The binder covers a largely nonpolar patch on bacterial leucyl/phenylalanyl-tRNA--protein transferase, formed by a helix near the N terminus and a neighbouring strand with an accessible tryptophan. An arginine-rich tail borders the patch on one side, and a helix near the C terminus brings charges of both signs to the other.

Target sequence: MSRRRPPLTPEIVLLGYRAGVFPMDDHGEIAWFSPDPRCIFELDRFNASRSLRKTIQRGVFEVRINSSFRQVVDACADRDDGTWISAEIKRVYCKLFEWGLAHSVETWRAGALAGGLYGVAIGGAFFGESMFHRATDASKVAMAALVERLRERDFQLLDAQWITPHLESLGATEISRDEYLTRLESAINLSCRFA

Starting sequence of the 87-residue minibinder: MEEGKRQVRAAADLFFYIADQDGVDEEIVDYHQDRIERMIDNARNPEELEEAKQDLARLIHEGAYFSVIGEGSKQALRRLLRLLLGM

The predicted pose of the binder on its target:
């Protein structure tokens, strides 16, 4: 008998985050990951370049929270490197949004969605899932807004899974899995509210 | 009691997802997953449900066939079980 896999559910995903793992679709099957090292942002070390700070100050983009969650997920999945965001992944994360646990941060310009990101909040931890942009700096502005909101709401952990040159330029760093799990335990037991 | 069963069922599902992913033999996964699912389904009180949780814990700590699970995955599963047991 071939192996049987239960369907991915919001409950399983939440348990995964609390245990330090996250799911991705890998060639039609869900796989679970616990990176070592793990990419995070230290919220007080987010690095906005001078040009990014000017873009924010000028109000080039309007930032909205949770106004178009499904569109953000779809745009992230449409990227060339977004194939891990399957229909099953979208369904579960849209359900988490309905539950008030998944969130989007969006950048709009002239009434059009220009960029954004989505993730999941549990206690004082935010698990950043993916982001996209259609205009220069749009995803970076969304990241800056995310970090500001997390600081305002006393979050303690911003998880980004694996580092990239892009995330590193914004101030992301790597910590050991052991350190990540220690921070995770502390953060998920807080009573923060993202929205 | 149904909420408790739902939580234990989800934890068992995640446990066996990771075990299968990490290379535990398919027949071994199927056998233990079916056994744990039946324990959960048949539990009539919290003590019987606790037995299912403890059996999951024994698989990661004592089960020879589960030794192939990677150390990072074992950390996650031990953490999952700690959460489930309320520690």
């Amino acid at each position: 008998m071939s192996r049987r896999r239960p369907p991915l559910t919001p409950e399983i995903v939440l348990l995964g985050y609390r245990a330090g793992v996250f799911p991705m679709d890998d060639h039609g099957e869900i796989a679970w990951f616990s990176p070592d090292p793990r990419c995070i942002f230290e919220l007080d070390r987010f690095n906005a370049s001078r040009s990014l700070r000017k873009t924010i100050q000028r109000g080039v983009f309007e930032v909205r929270i949770n106004s178009s969650f499904r569109q953000v997920v779809d745009a992230c999945a449409d990227r060339d490197d977004g194939t891990w965001i399957s229909a099953e992944i979208k369904r579960v994360y849209c359900k988490l949004f309905e539950w008030g646990l998944a969130h989007s941060v969006e950048t709009w310009r002239a009434g059009a969605l220009a960029g954004g990101l989505y993730g999941v909040a549990i206690g004082g931890a935010f698990f950043g899932e993916s982001m996209f942009h259609r205009a220069t700096d749009a995803s970076k502005v969304a990241m800056a807004a995310l970090v500001e909101r997390l600081r305002e709401r006393d979050f303690q952990l911003l998880d980004a899974q694996w580092i990239t040159p892009h995330l590193e330029s914004l101030g992301a760093t790597e910590i050991s899995r052991d350190e990540y799990l220690t921070r995770l335990e502390s953060a998920i037991n807080l009573s923060c509210r993202f929205a | 009691m149904e909420e408790g069963k739902r939580q234990v069922r989800a934890a068992a599902d995640l446990f066996f997802y990771i075990a299968d992913q990490d290379g535990v033999d398919e027949e071994i996964v199927d056998y233990h997953q079916d056994r744990i699912e039946r324990m959960i389904d048949n539990a009539r009180n919290p003590e019987e449900l606790e037995e299912a949780k403890q059996d999951l814990a024994r698989l990661i700590h004592e089960g020879a066939y589960f030794s192939v699970i990677g150390e990072g995955s074992k950390q996650a599963l031990r953490r999952l079980l700690r959460l489930l047991l309320g520690m």

All structures and binding effects here are computed rather than measured, and they may be mistaken.

In the starting design, helix 1 of the binder lays L14, Y17 and I18 across the patch around target I12, L15 and W32. Helix 2 offers acidic side chains to the tail, and helix 4 reaches target R177, D178 and E185. Each variant is made from the running best and compared with it.

The A10K variant is a poorer predicted binder than the starting design, which remains the running best. Binder A10, in helix 1, rests against target E11. Lysine keeps that contact and adds target I12, but forms no salt bridge with the glutamate. Nearby, binder D13 leaves target I12, and binder Y17 moves its hydrogen bond from the backbone of target P6 to that of I30. The longer side chain probably disturbs how the helix sits.

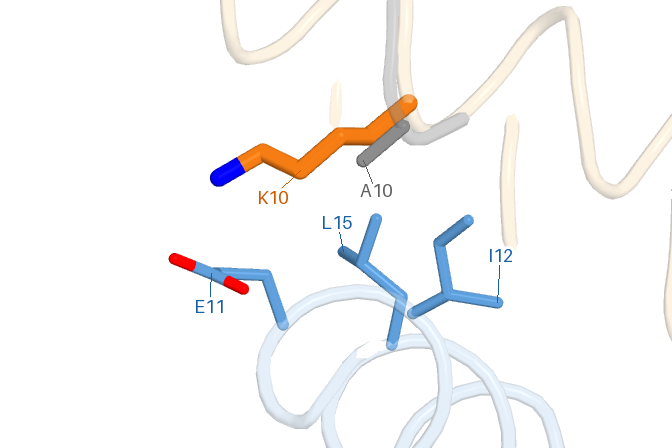
Binder A10K, with the old side chain in gray, the new one in orange and target E11, I12 and L15 in blue. Each close-up shows one of several predicted models, with close polar atoms joined by dashes; the text follows the consensus of the predictions, so the two can differ.

With F66L, predicted binding is much stronger, and this variant becomes the running best. Position 66 lies in a binder loop, where neither side chain keeps in contact with the target. Elsewhere, binder R79, L83 and M87 gain contacts with target L181, A19 and L15, respectively, while some packing against target A31, W32 and E185 is lost. Leucine may let the binder's C-terminal end settle differently, but no direct contact explains the gain.

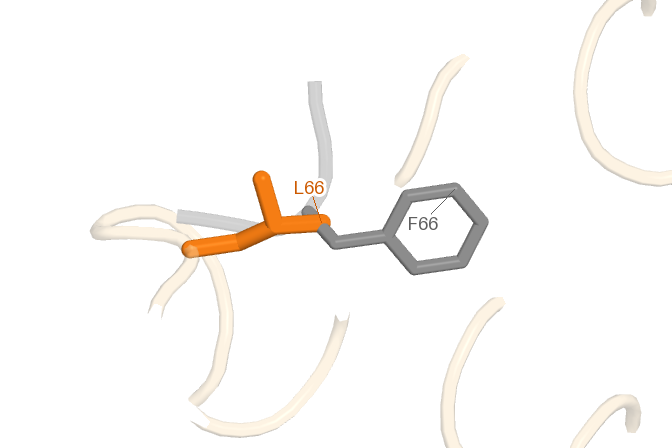
Binder F66L, with no target residue near enough to be drawn.

Q21W is predicted to be severely damaging and is not kept. Binder Q21, in helix 1, lies against target W32 and hydrogen-bonds to its backbone. The tryptophan holds no lasting contact with the target, and new packing by binder L14, Y17 and I18 does not make up the difference. An exposed strand backbone needs a well-placed polar partner, a role that a slim amide probably fills better than a bulky ring.

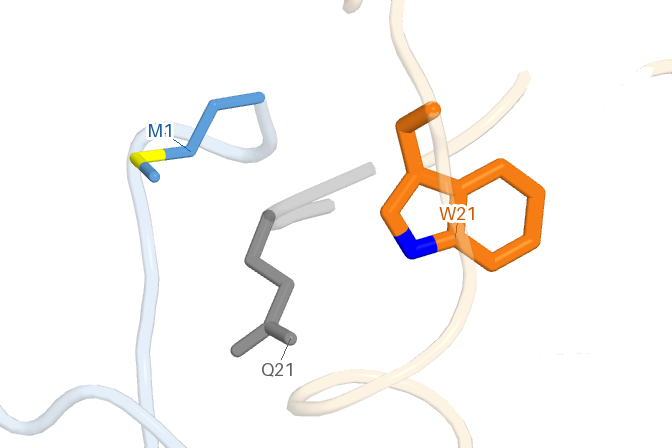
Binder Q21W near target M1, with the old binder superimposed on the new pose.

Making E71Y and A76F together gives far lower predicted affinity, so both are dropped. In helix 4, binder E71 only grazes target R177, and binder A76 is just within reach of target A19 and V21. The variant cannot be placed on the target with confidence, so its contacts offer no explanation, and the effects of the two aromatic rings cannot be separated.

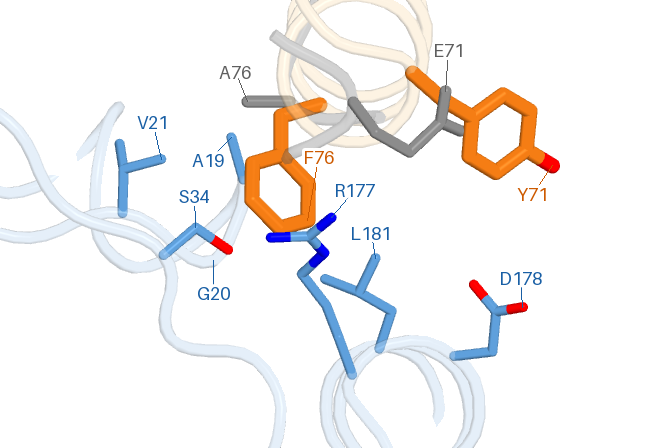
Binder A76F and E71Y, with target residues including A19, V21, S34 and R177.

The variant combining A10Q and D13N is a much poorer predicted binder and is set aside. In the running best, these helix 1 residues share target I12, with binder A10 also touching target E11 and binder D13 touching target P6. The changed binder has no reliable modelled position, and this pair alone does not show which change is responsible.

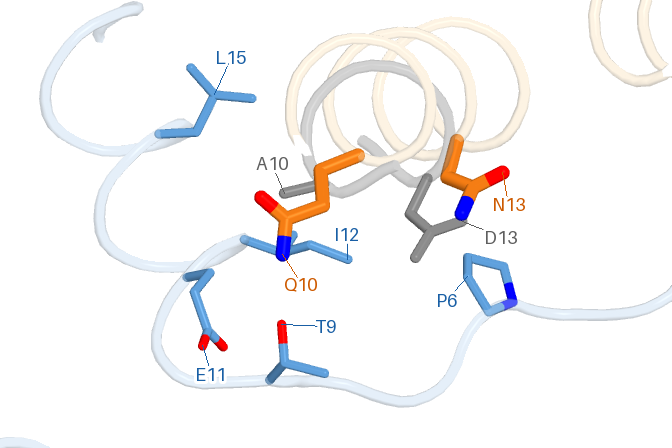
Binder A10Q and D13N beside target P6, T9, E11, I12 and L15.

Pairing Y17W with Q75Y weakens predicted binding, and the running best stands. At binder position 17, tryptophan retains the tyrosine's contacts with target R5, P6, I30 and W32, adds L8, and switches the backbone hydrogen bond from P6 to I30. At binder position 75, tyrosine lies against target R177, D178 and L181 and keeps the glutamine's hydrogen bond to D178, but not the one to R177. Either change could be at fault, and the wider packing brings no net benefit.

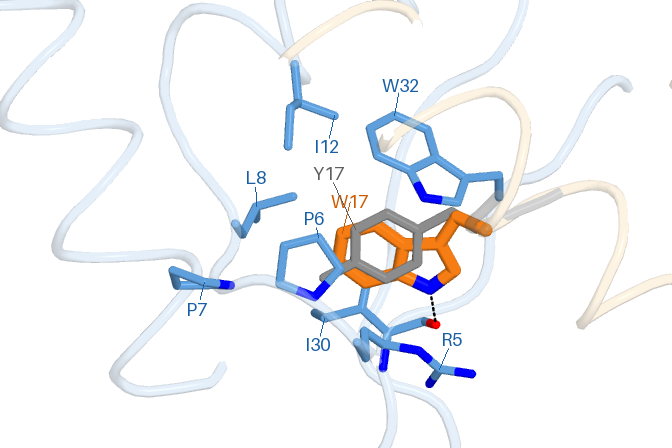
Binder Y17W among target residues including P6, L8, I30 and W32.

On its own, D13N is predicted to be advantageous, and it joins F66L in the running best. Asparagine touches target P6 and I12 just as aspartate does, so the contacts do not account for the gain. A plausible reason is that a neutral amide costs less than a carboxylate to pull out of water and onto nonpolar residues. The result also points to A10Q as the harmful part of the earlier pair, at least in that combination.

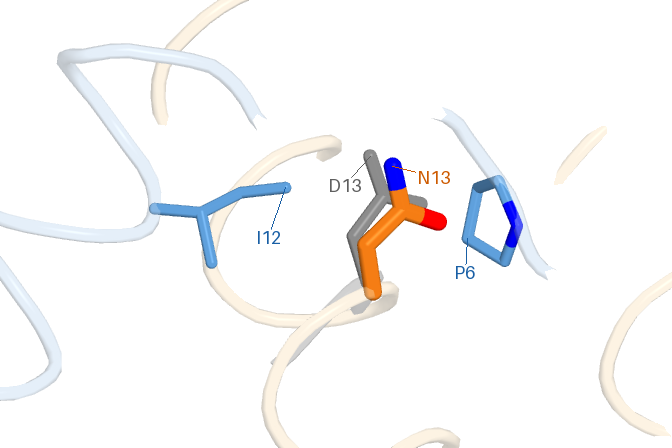
Binder D13N next to target P6 and I12.

R6I and Y17M together raise predicted affinity, and both helix 1 changes are carried forward. Binder R6 forms a salt bridge with target E11, which isoleucine replaces with simple packing. Binder M17 gives up the tyrosine's backbone hydrogen bond and its contact with target R5, and nestles among target P6, I30 and W32. Binder I18 regains target W32, and binder E26 pairs with target R3, while binder D20 loses a salt bridge to target R5. Flexible, nonpolar methionine seems suited to this site, although neither change can be credited alone.

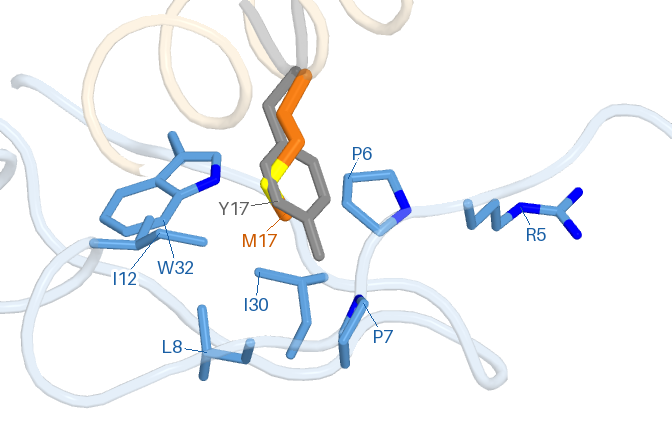
Binder Y17M with surrounding target residues, including R5, P6, I30 and W32.

Predicted binding is weaker with Q75W, so glutamine stays. From helix 4, binder Q75 hydrogen-bonds to target R177 and D178 while leaning on L181. Tryptophan preserves only the leucine contact, and the salt bridge between binder E26 and target R3 also disappears. An amide can both accept and donate hydrogen bonds, which probably suits these adjacent opposite charges better than an indole does.

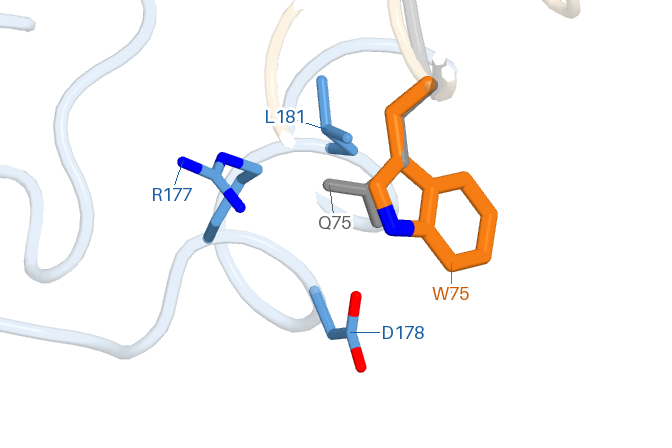
Binder Q75W facing target R177, D178 and L181.

A12G is predicted to be tolerated, with binding about the same, and the running best is unchanged. Neither alanine nor glycine at this helix 1 position engages the target consistently. Binder E26 and D30 lose their salt bridges to target R3 at no evident cost, which suggests that these links to the tail contribute little.

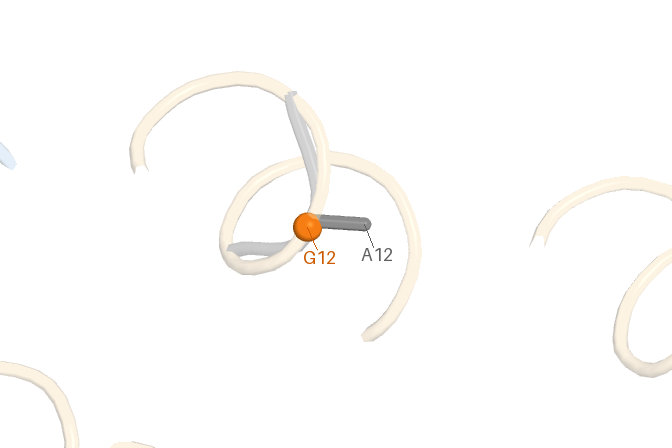
Binder A12G, with no target residue close enough to appear.

M17H lowers predicted affinity and is not retained. Histidine touches target R5 and W32 but lacks the methionine's contacts with target P6 and I30. Binder I18 also comes away from target W32, although binder Q21 picks up target A31. The rigid, polar ring probably fills this nonpolar site less well than a chain that can bend to fit it.

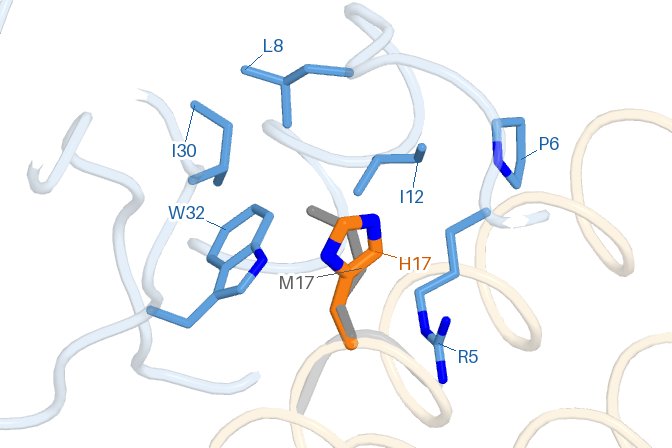
Binder M17H among target residues including R5, P6, I30 and W32.

The Q21R variant has far weaker predicted binding and is discarded. Arginine makes a salt bridge with target D26 and touches target A31, but abandons both the packing and the backbone hydrogen bond at target W32. Tryptophan at binder position 21 loses the same interactions, so the glutamine's hold on the strand appears to matter more than a new charge pair.

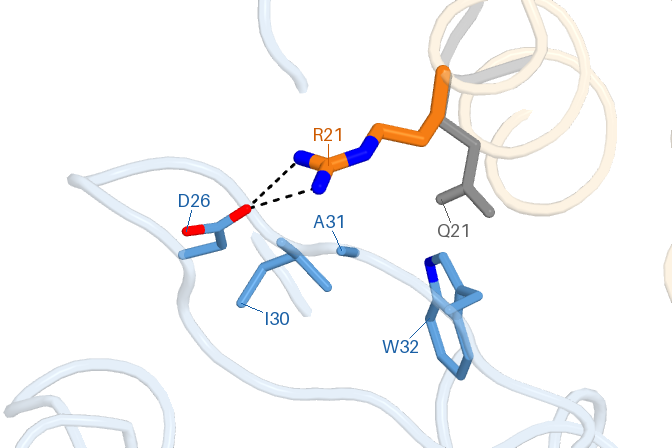
Binder Q21R with target D26, I30, A31 and W32.

Q75Y alone makes a poorer predicted binder, leaving the running best as it is. Tyrosine again spreads over target R177, D178 and L181 and hydrogen-bonds only to D178. Both aromatic replacements of binder Q75 lose the bond to target R177, making it a likely reason for the preference for glutamine. This change may also account for some of the loss in the earlier pair, so the effect of binder Y17W remains unresolved.

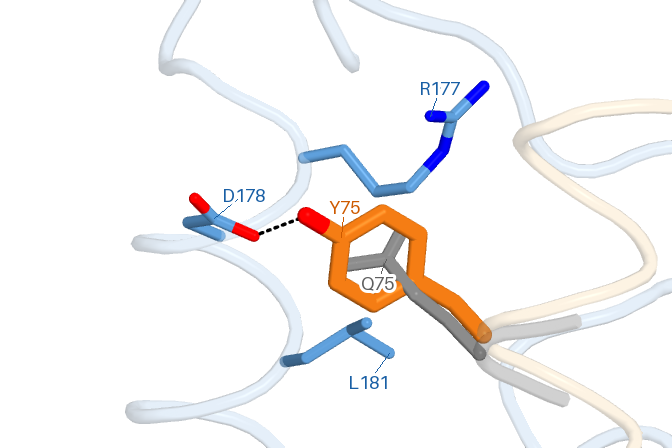
Binder Q75Y alongside target R177, D178 and L181.

For A76R, predicted affinity is much lower, and alanine is retained. Binder A76 only brushes target A19 and V21, whereas arginine presses against target V21 and S34. Next door, binder Q75 loses its contact with target L181, and binder E26 is no longer paired with target R3. A long, charged side chain may crowd this mostly nonpolar spot and unseat helix 4.

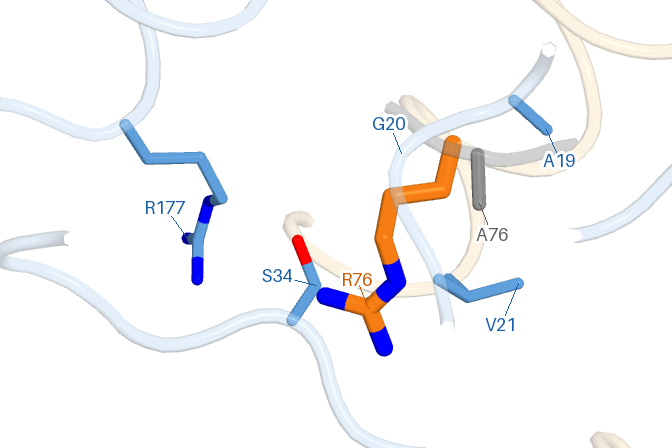
Binder A76R near target A19, G20, V21, S34 and R177.

A11H leaves predicted binding about level and is not carried forward. Binder A11, in helix 1, scarcely reaches target L15, and histidine makes fuller contact with it. Binder L80 also gains that leucine, but binder M87 loses it and binder L83 leaves target A19. Packing seems to be redistributed without a net gain.

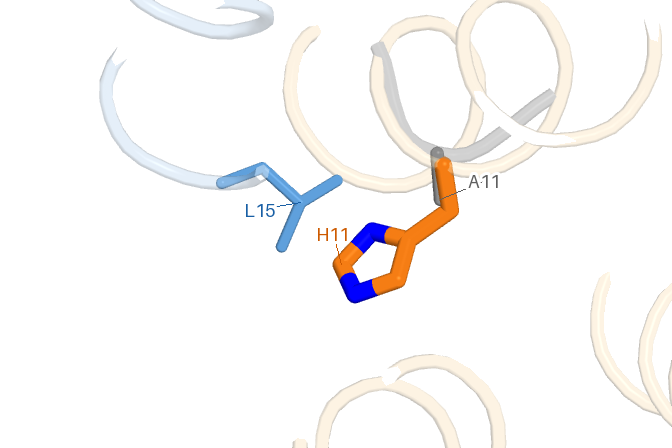
Binder A11H beside target L15.

E71W is predicted to be damaging, so the running best keeps its glutamate. Either side chain at this helix 4 position makes only glancing contact with target R177, and binder Q21 gains a contact with target A31. These contacts do not explain the loss. Weaker long-range attraction to the arginine, or an aromatic ring left in solvent, might contribute.

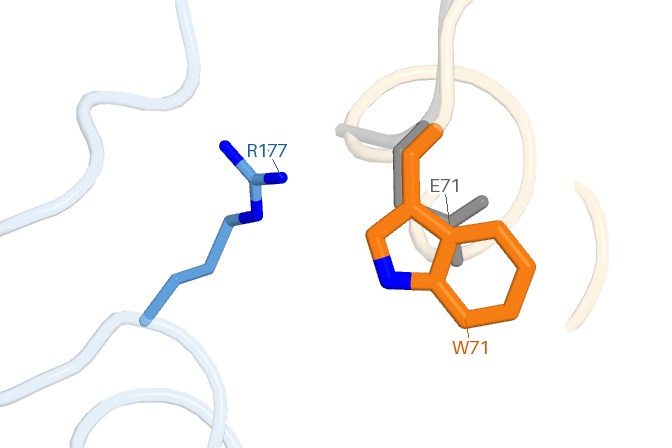
Binder E71W and target R177.

With I6Y, predicted affinity is lower, and the change is dropped. Binder I6 sits against target E11, whereas tyrosine finds no stable partner on the target. The compact aliphatic side chain probably fits against the glutamate in a way that the longer ring cannot.

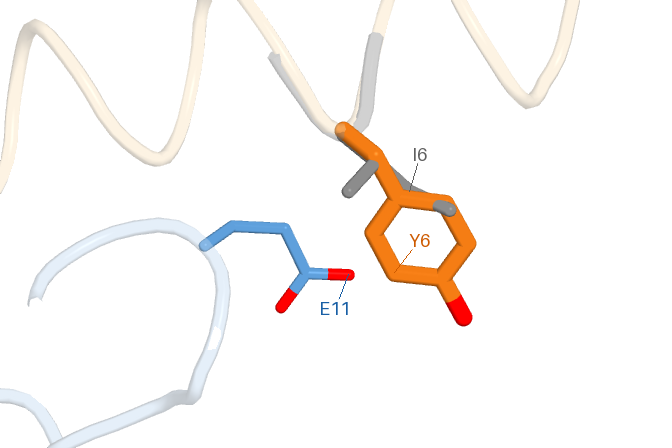
Binder I6Y shown with target E11.

The best design overall carries R6I, D13N, Y17M and F66L. It is a far better predicted binder than the starting design, and its interface is modelled with confidence.

Final sequence: MEEGKIQVRAAANLFFMIADQDGVDEEIVDYHQDRIERMIDNARNPEELEEAKQDLARLIHEGAYLSVIGEGSKQALRRLLRLLLGM

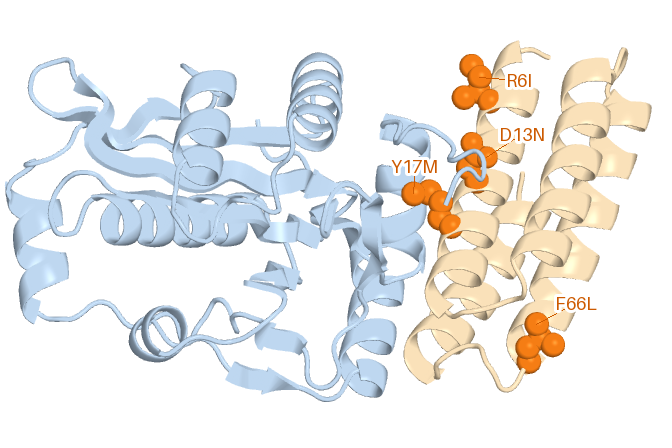
The whole final complex, with the target in pale blue, the binder in pale orange and the side chains changed by R6I, D13N, Y17M and F66L as orange spheres.

The predictions favor a binder whose helix 1 fits closely over target P6, I12, L15, I30 and W32. On the binder, that means a small alanine at 10, neutral asparagine rather than aspartate at 13, and nonpolar L14, M17 and I18, with isoleucine preferred to tyrosine at 6. Two binder glutamines appear to serve as polar anchors: Q21 on the backbone of target W32, and Q75 on target R177 and D178. Binder R79, L83 and M87 complete the modelled interface around target L15, R18, A19 and E185, though no variant tests them. Away from direct contact, leucine is strongly favored over phenylalanine at binder position 66.

The predictions argue against long side chains at binder positions 10 and 76, histidine at 17, tryptophan at 71, and trading either glutamine's hydrogen bonds for bulk or a new salt bridge. On this surface, they favor snug nonpolar packing and well-placed amides over larger side chains that simply touch more of the target.